Interviewer: The target is a PIN domain protein from the PVC group.

Target sequence: MRPRRYYLDTSVLGGFYDAEFEVPTRTLFEEFRLAVSIGVISEVVLAELDRAPRRVRDLLRTEGPFSWEIVQETEESIELAEQYLSSGVVGPRFFDDCRHVAIATIEKVEVMLSWNLRHIVHYDKIRLFNAVNLIQGYGTLEIRTPAEVISYDE

Starting binder sequence: SERRRERRERQLEAMPENPEAGYDALRILQRFQARIERELAEDEASEPEGAEARAAKKRRKLESIGERIEEQKEVIAEYEAQQRRRGRR

Modelled complex:
Amino acid sequence: MRPRRYYLDTSVLGGFYDAEFEVPTRTLFEEFRLAVSIGVISEVVLAELDRAPRRVRDLLRTEGPFSWEIVQETEESIELAEQYLSSGVVGPRFFDDCRHVAIATIEKVEVMLSWNLRHIVHYDKIRLFNAVNLIQGYGTLEIRTPAEVISYDE
Amino acid sequence: SERRRERRERQLEAMPENPEAGYDALRILQRFQARIERELAEDEASEPEGAEARAAKKRRKLESIGERIEEQKEVIAEYEAQQRRRGRR
């Protein structure tokens, strides 16, 4: 059995220290520590972390080791992200959100995880992202919050 | 073509769990078609040089979009036929 690969946007890392989200977020990171699942971190996330508070920026180093992969932004993913904008899924100010969804789509992760309830994990946005994915010849992407995918007591 | 067949297969695989994405894809394609039709009409109403080249480019886009729209309608029709067979015993 292979562990599930979850794409994490930067909001998930921020949730580790956010009182509203920290319980499910830390539970998710324990799954990464135990290699029950794999966190997928993109270069876009790494660049966004440079502007984050220090403890969020240092999270992967100080709280690890975690099971994760580092993936690249590519010309292909940038083109898909531009299609999300030109199709009107989100406004131009939110291009960074499109970059995350595009990378996750192309990487074929099991689920993309985010705490961004306004522009990513929102019923209407998920539908429109996936409509554009189908138009461009990709599969659909599961987009959830960490709370929706973590394991509870069995 | 092979690419068209692959797109069709992906959509038919995905639509049972995410049917809204297939219908939204058709709506998005139709909005693009309408937008390009308006822009083509503006180019054709324009008299200066360059207008014919712009119009020709938009006509090729409309052909491509029209083909994609028909592909999408076929996928939706097949999905709906599959749902009737499953849900109607």

Designer: All structures and binding effects here are computed predictions rather than laboratory measurements.

Interviewer: Relative to the starting design, is the I28→H variant a tighter or a looser binder?

Designer: Looser, by prediction. I28, in the binder's second helix, rests against the target's I135. Histidine replaces that hydrophobic side chain with a polar ring, which may cost useful packing, but the variant has no reliable placement on the target to confirm this. The starting design remains the running best.

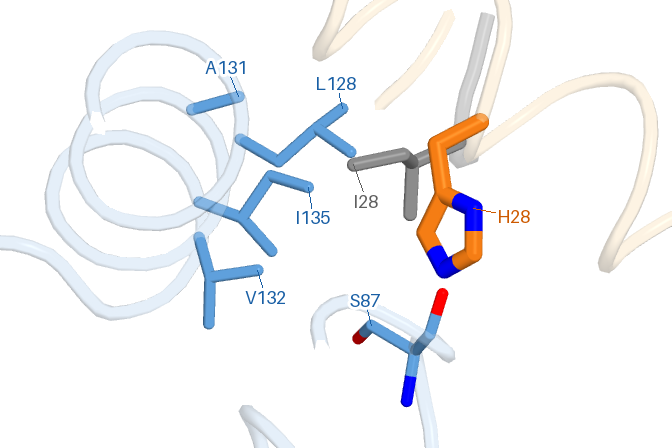
I28→H on the earlier design's pose near target S87, L128 and I135, with the old side chain gray, the new one orange and target residues blue. Here and below, any dashes link polar atoms that lie close in one sampled model; the discussion ignores those that don't recur across predictions.

Interviewer: Do E17→I and D24→S together damage the interface?

Designer: Yes, predicted binding suffers badly. The binder's E17 has no lasting contact, but its D24 forms a salt bridge with target R127 and lies against L128. Serine is uncharged and cannot replace that bridge. This is the likelier cause, though the mutations come together and the new pose is uncertain. Neither is kept.

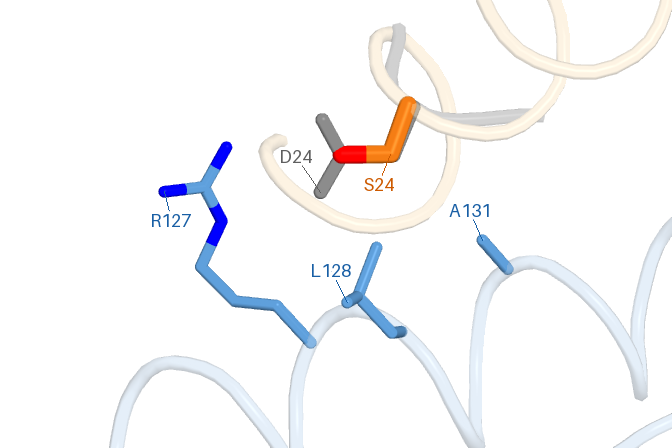
D24→S on the earlier design's pose, with target R127, L128 and A131.

Interviewer: Do A14→L and A25→L strengthen or weaken the complex?

Designer: They are predicted to weaken it greatly. A14, in the binder's first helix, meets target T140, while A25, in the second, sits against target A131 and I135. Alanine lets a helix approach closely, so either leucine may be too bulky. No dependable pose emerges to show which, and both alanines stay.

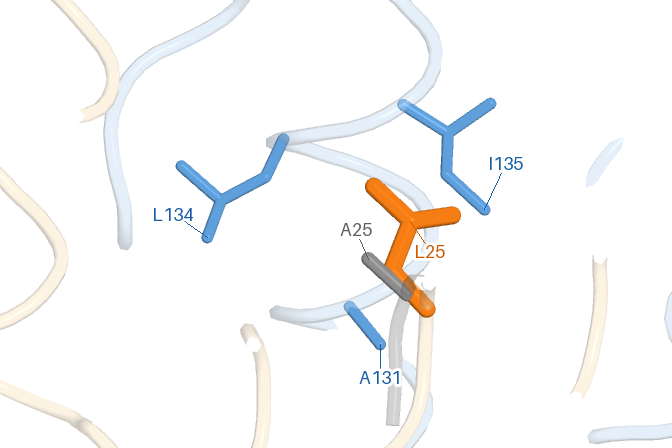
A25→L on the earlier design's pose, with target A131, L134 and I135.

Interviewer: How does G22→K change binding?

Designer: It erodes modelled binding. G22, in the binder's second helix, only grazes target L134. A long, charged lysine may be hard to accommodate beside that hydrophobic residue, although the variant's placement is too uncertain to say. Glycine stays.

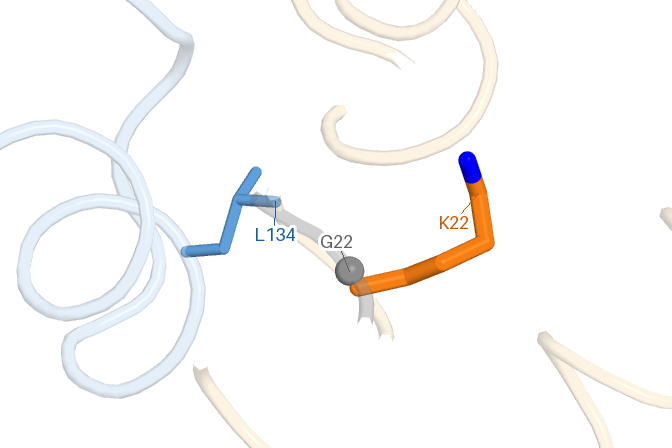
G22→K on the earlier design's pose, with target L134.

Interviewer: Does the E17→D variant hold on more tightly?

Designer: Yes, its predicted grip tightens. The mutation shortens an acidic side chain at the end of the binder's first helix. Neither version touches the target steadily, and the binder's E20 actually loses its hydrogen bond to target Y123, so the contacts don't explain the gain. This becomes the running best.

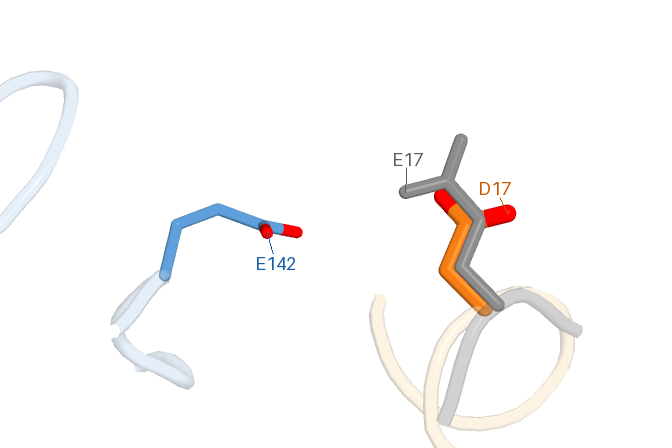
E17→D, with target E142.

Interviewer: Do I28→H and F32→W together make the binder stickier?

Designer: Yes, stickier in the predictions. H28 trades isoleucine's contact with target I135 for packing against S87 and L128, and it hydrogen-bonds to S87, including its backbone. One helical turn along, W32 keeps phenylalanine's contact with target S86 and S87 and adds a hydrogen bond to the S86 backbone, something tryptophan's ring NH allows. The binder's R35 also reaches that backbone, and its A21 gains target L134, while its N18, E20 and A21 lose packing on T140, R127 and N130, respectively.

Since I28→H alone fares worse, I infer that histidine needs tryptophan beside it, though there is no variant with F32→W alone. Both carry forward.

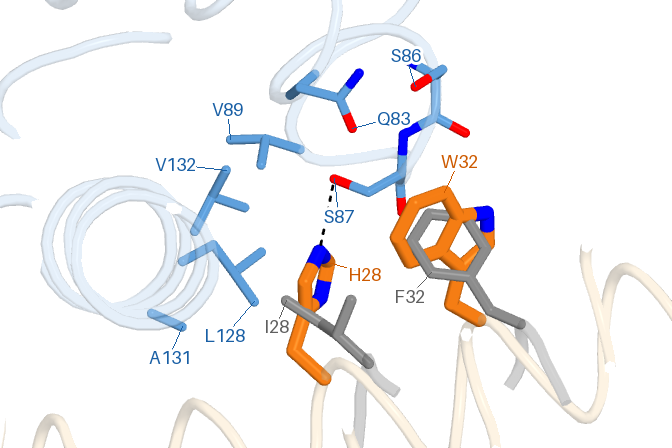
I28→H and F32→W, with target residues including S86, S87 and L128.

Interviewer: With Q11→K, D17→E and G66→A, is the binder tighter or looser than the running best?

Designer: Tighter, as computed. In the binder's first helix, K11 still lies against target L134 but lacks glutamine's hydrogen bond to its backbone. The binder's A21 also loses L134, and positions 17 and 66 make no stable contact before or after, so the interface offers no clear explanation. Alanine favors a helix more than glycine does and might steady the third helix, but no single mutation can take the credit. All three are kept, returning position 17 to glutamate.

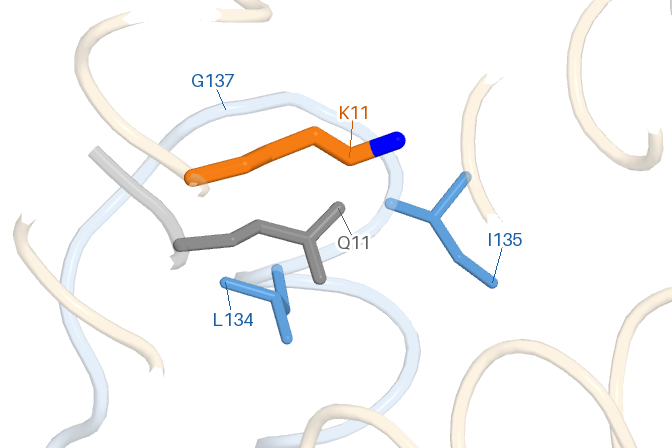
Q11→K, with target L134, I135 and G137.

Interviewer: Would Q72→M with R89→Q harm the interface?

Designer: No, binding likely holds about level. In the binder's third helix, methionine settles against target L134, which glutamine only brushes. The binder's last residue, 89, stays clear of the target either way. Elsewhere, its K11 gains a hydrogen bond to the target's I135 backbone and its R7 loses contact with Q136. The running best is unchanged.

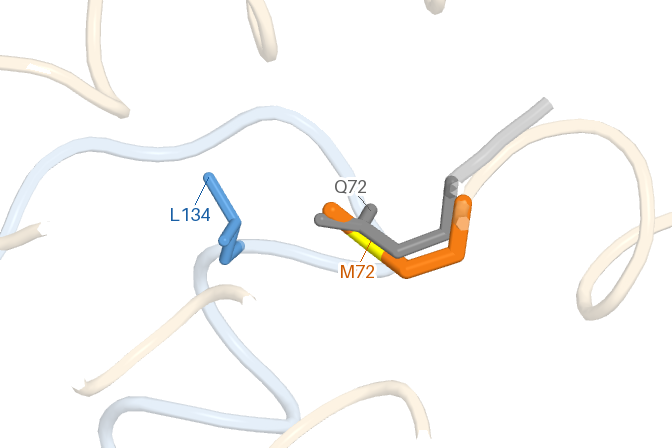
Q72→M, with target L134.

Interviewer: Does Q72→M by itself strengthen or weaken the complex?

Designer: Neither, by prediction. Methionine again meets target L134, with the same gain at the binder's K11 and loss at R7, and the binder's R10 also gives up its hydrogen bond to the target's G137 backbone. The added hydrophobic contact may be offset by those losses. The similar outcome also suggests that R89→Q matters little. Q72 stays.

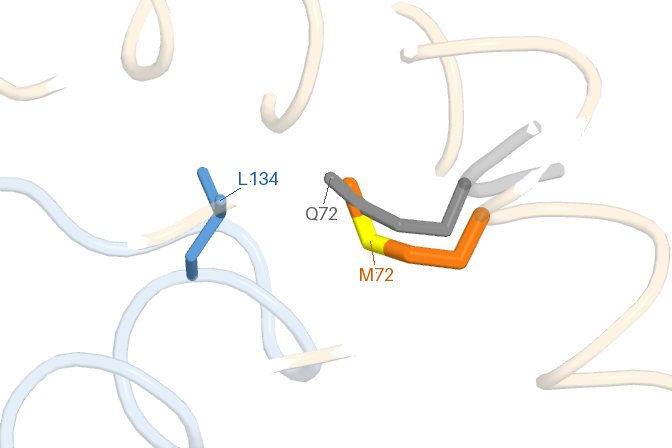
Q72→M as a single mutation, with target L134.

Interviewer: What does E63→A do to binding?

Designer: It leaves predicted binding about as it is. Position 63 lies in the binder's third helix, where neither glutamate nor alanine engages the target, so removing the charge breaks no contact. The mutation is not adopted.

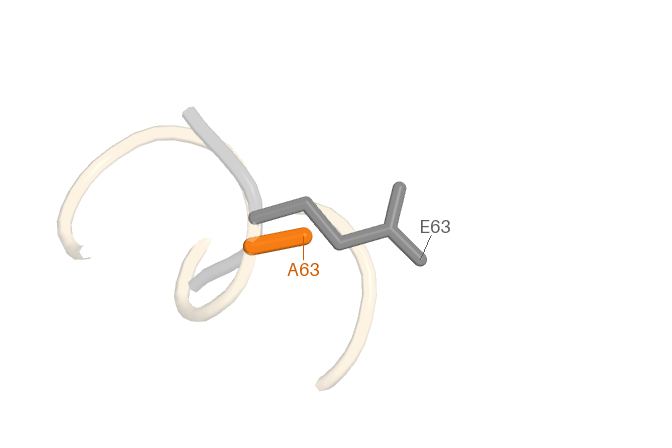
E63→A, with no target residue close enough to draw.

Interviewer: Does the R3→A variant grip the target more firmly?

Designer: Seemingly not; its modelled grip stays similar. Near the start of the binder's first helix, neither arginine nor alanine has a steady partner on the target, so the positive charge appears dispensable. The running best keeps R3.

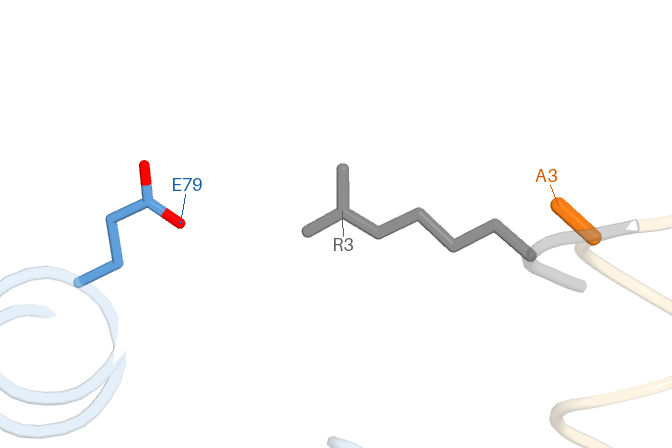
R3→A, with target E79.

Interviewer: Do R7→L and W32→F make the binder stickier?

Designer: No, it is predicted to be far less sticky, with no trustworthy pose. The binder's R7 lies against target Q136 and G137, where a helix gives way to a loop, and leucine may suit that polar spot poorly. Phenylalanine cannot make W32's hydrogen bond to the target's S86 backbone. It also recreates the pairing of H28 with F32 that fares poorly in the first variant. Either mutation could contribute, and both are dropped.

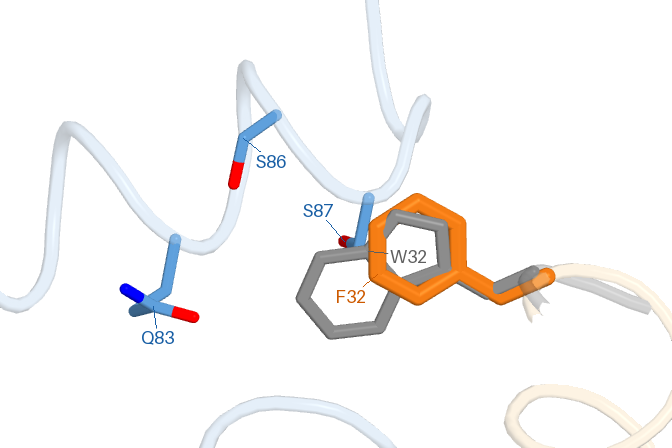
W32→F on the earlier design's pose, with target Q83, S86 and S87.

Interviewer: Is the variant with R68→D and R88→L tighter or looser than the running best?

Designer: Tighter, the predictions say. R68, in the binder's third helix, hydrogen-bonds to the target's I135 backbone, whereas the shorter aspartate hardly reaches that residue. Position 88, in the binder's tail, has no regular contact in either form. The contacts don't account for the gain, though that hydrogen bond is evidently expendable. The pair makes the binder less positive, but whether that helps is unresolved. Both enter the running best.

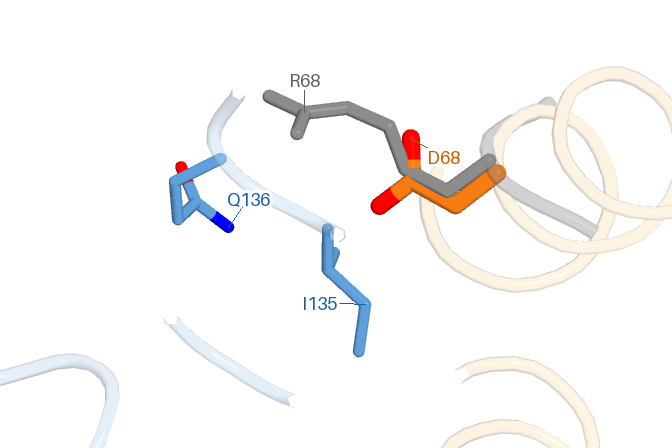
R68→D, with target I135 and Q136.

Interviewer: Can you tell me whether E20→Y with W32→Q damages the interface?

Designer: Yes, binding likely suffers severely. The binder's E20 now lies against target R127 in a salt bridge, which neutral tyrosine cannot form. Glutamine at 32 can donate a hydrogen bond but lacks tryptophan's broad ring for covering target S86 and S87. Both losses are plausible causes, and with no reliable pose I cannot separate them. Neither mutation is retained.

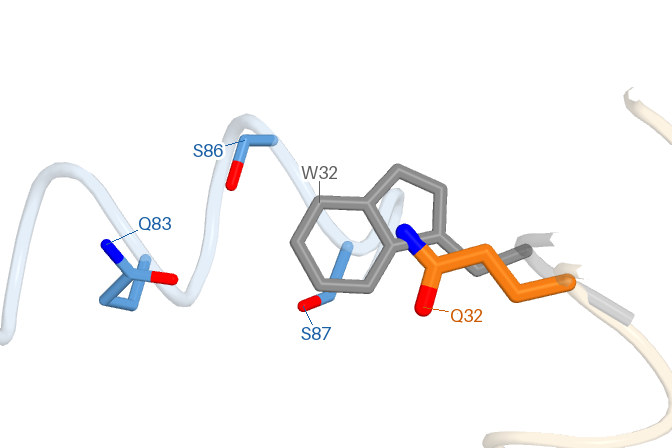
W32→Q, with target Q83, S86 and S87.

Interviewer: Do E20→D, D24→R and D68→E strengthen or weaken the complex?

Designer: They weaken the modelled complex greatly, and the binder shifts position. Its E20 and D24 both form salt bridges with target R127 in the running best. The shorter D20 loses steady contact, while R24, now sharing R127's charge, lies against target L134 instead. E68 only skims target I135 and Q136.

In the binder's first helix, R10 exchanges its hydrogen bond to target G137 for bonds to Q136 and Y138, R7 leaves G137, and K11 leaves L134. Losing the acidic pairing with R127 is the likeliest explanation, though no mutation is isolated. The running best stands.

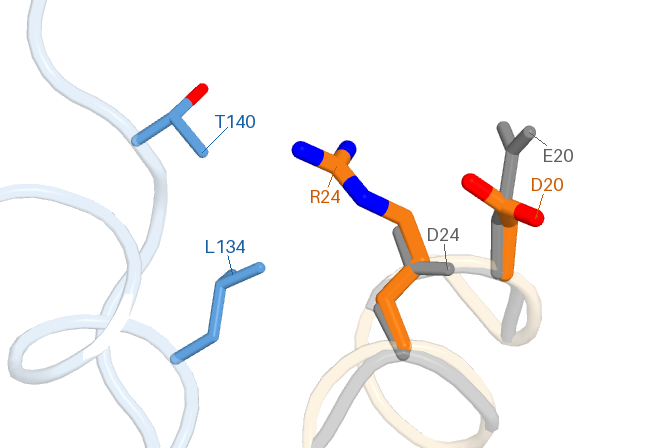
D24→R and E20→D, with the old binder laid onto the new pose and target L134 and T140 drawn.

Interviewer: How do K11→I and Q72→N affect binding?

Designer: Predicted binding barely changes. The binder's I11 rests on target L134 as lysine does, suggesting that a hydrocarbon surface is enough there, and N72 loses glutamine's faint touch on the same residue. Nearby, the binder's R3 gains a hydrogen bond to the target's Q136 backbone and R7 moves from Q136 and G137 to I135. Its R10 loses the bond to target G137 and approaches the like-charged K108. These changes may roughly cancel, and the mutations are left out.

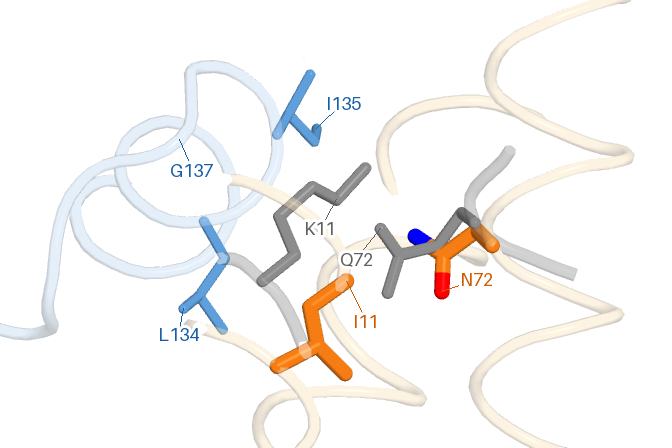
K11→I and Q72→N, with target L134, I135 and G137.

Interviewer: Does the I36→V variant hold the target more tightly?

Designer: Seemingly not; the computed grip is much the same. Position 36 is a turn beyond W32 in the binder's second helix, and neither side chain makes sustained contact with the target. Trimming one carbon appears tolerated, but I36 stays.

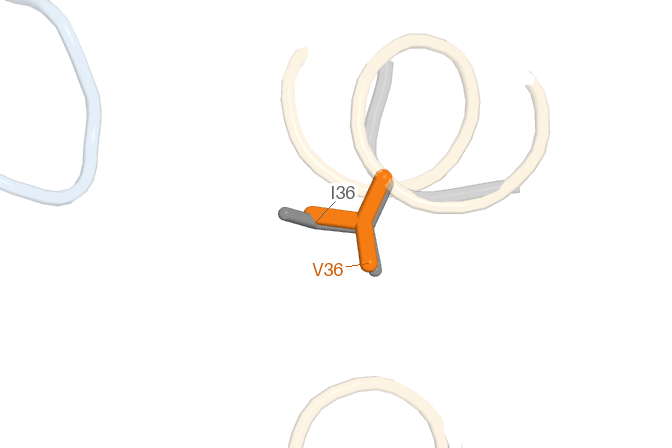
I36→V, with no target residue near enough to show.

Interviewer: Do P16→E and E63→A make the binder stickier?

Designer: Yes, it is expected to be stickier. Neither position contacts the target steadily, before or after. However, the binder's R7 gains a hydrogen bond to the target's Q136 backbone while losing contact with G137, and its A14 now meets target L134. Replacing proline may let the end of the first helix settle differently. E63→A alone is neutral in an earlier design, which points toward P16→E without proving it. Both are kept.

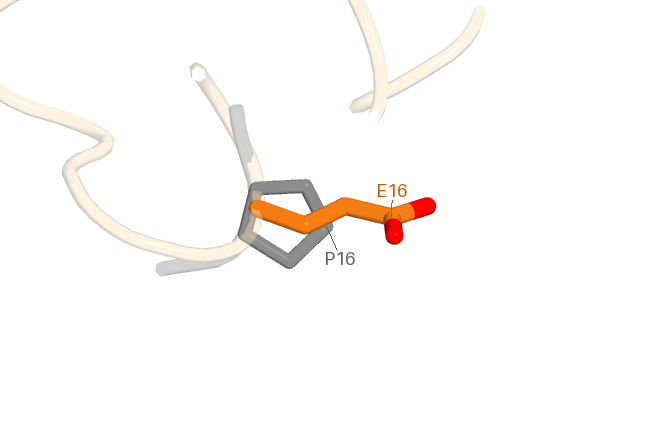
P16→E, with no target residue within drawing distance.

Interviewer: Which design is best overall?

Designer: That last variant, which is predicted to bind far better than the starting design and has a confidently modelled interface. It carries Q11→K, P16→E, I28→H, F32→W, E63→A, G66→A, R68→D and R88→L.

Final binder sequence: SERRRERRERKLEAMEENPEAGYDALRHLQRWQARIERELAEDEASEPEGAEARAAKKRRKLASIAEDIEEQKEVIAEYEAQQRRRGLR

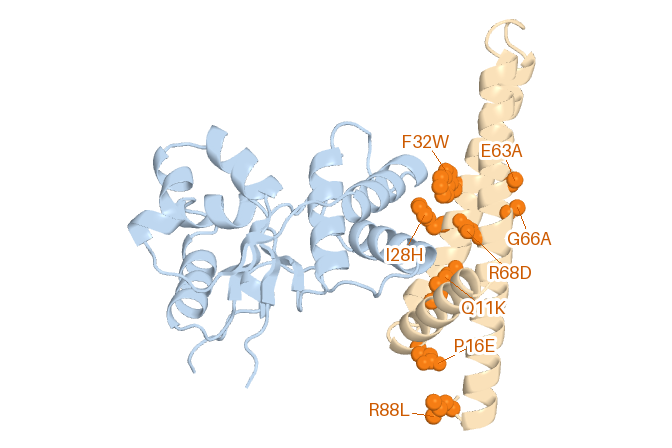
The whole final complex, with the target pale blue, the binder pale orange and side chains that differ from the start as orange spheres.

Interviewer: What does this target want from a binder?

Designer: The predictions favor a second helix with acidic residues at 20 and 24 to pair with target R127, a small alanine at 25 against A131 and I135, and a hydrophobic L29 on I135. Further along, they favor H28 and W32 together, rings that both pack and hydrogen-bond around target S86 and S87, with the binder's R35 reaching the S87 backbone.

From the first helix, the favored design uses R7 and R10 to hydrogen-bond to the target's backbone from I135 to G137. Its A14 and a side chain with hydrocarbon surface at 11 cover target L134, and N18, in the following loop, bonds to target T140.

The predictions discourage removing or reversing the negative charge facing R127, placing H28 without W32, putting lysine at 22, and enlarging 14 and 25 together, although much of that evidence comes from combined mutations. Extra packing from position 72 brings no predicted benefit, and several gains come without new contacts at the mutated positions, so contacts alone are an incomplete guide.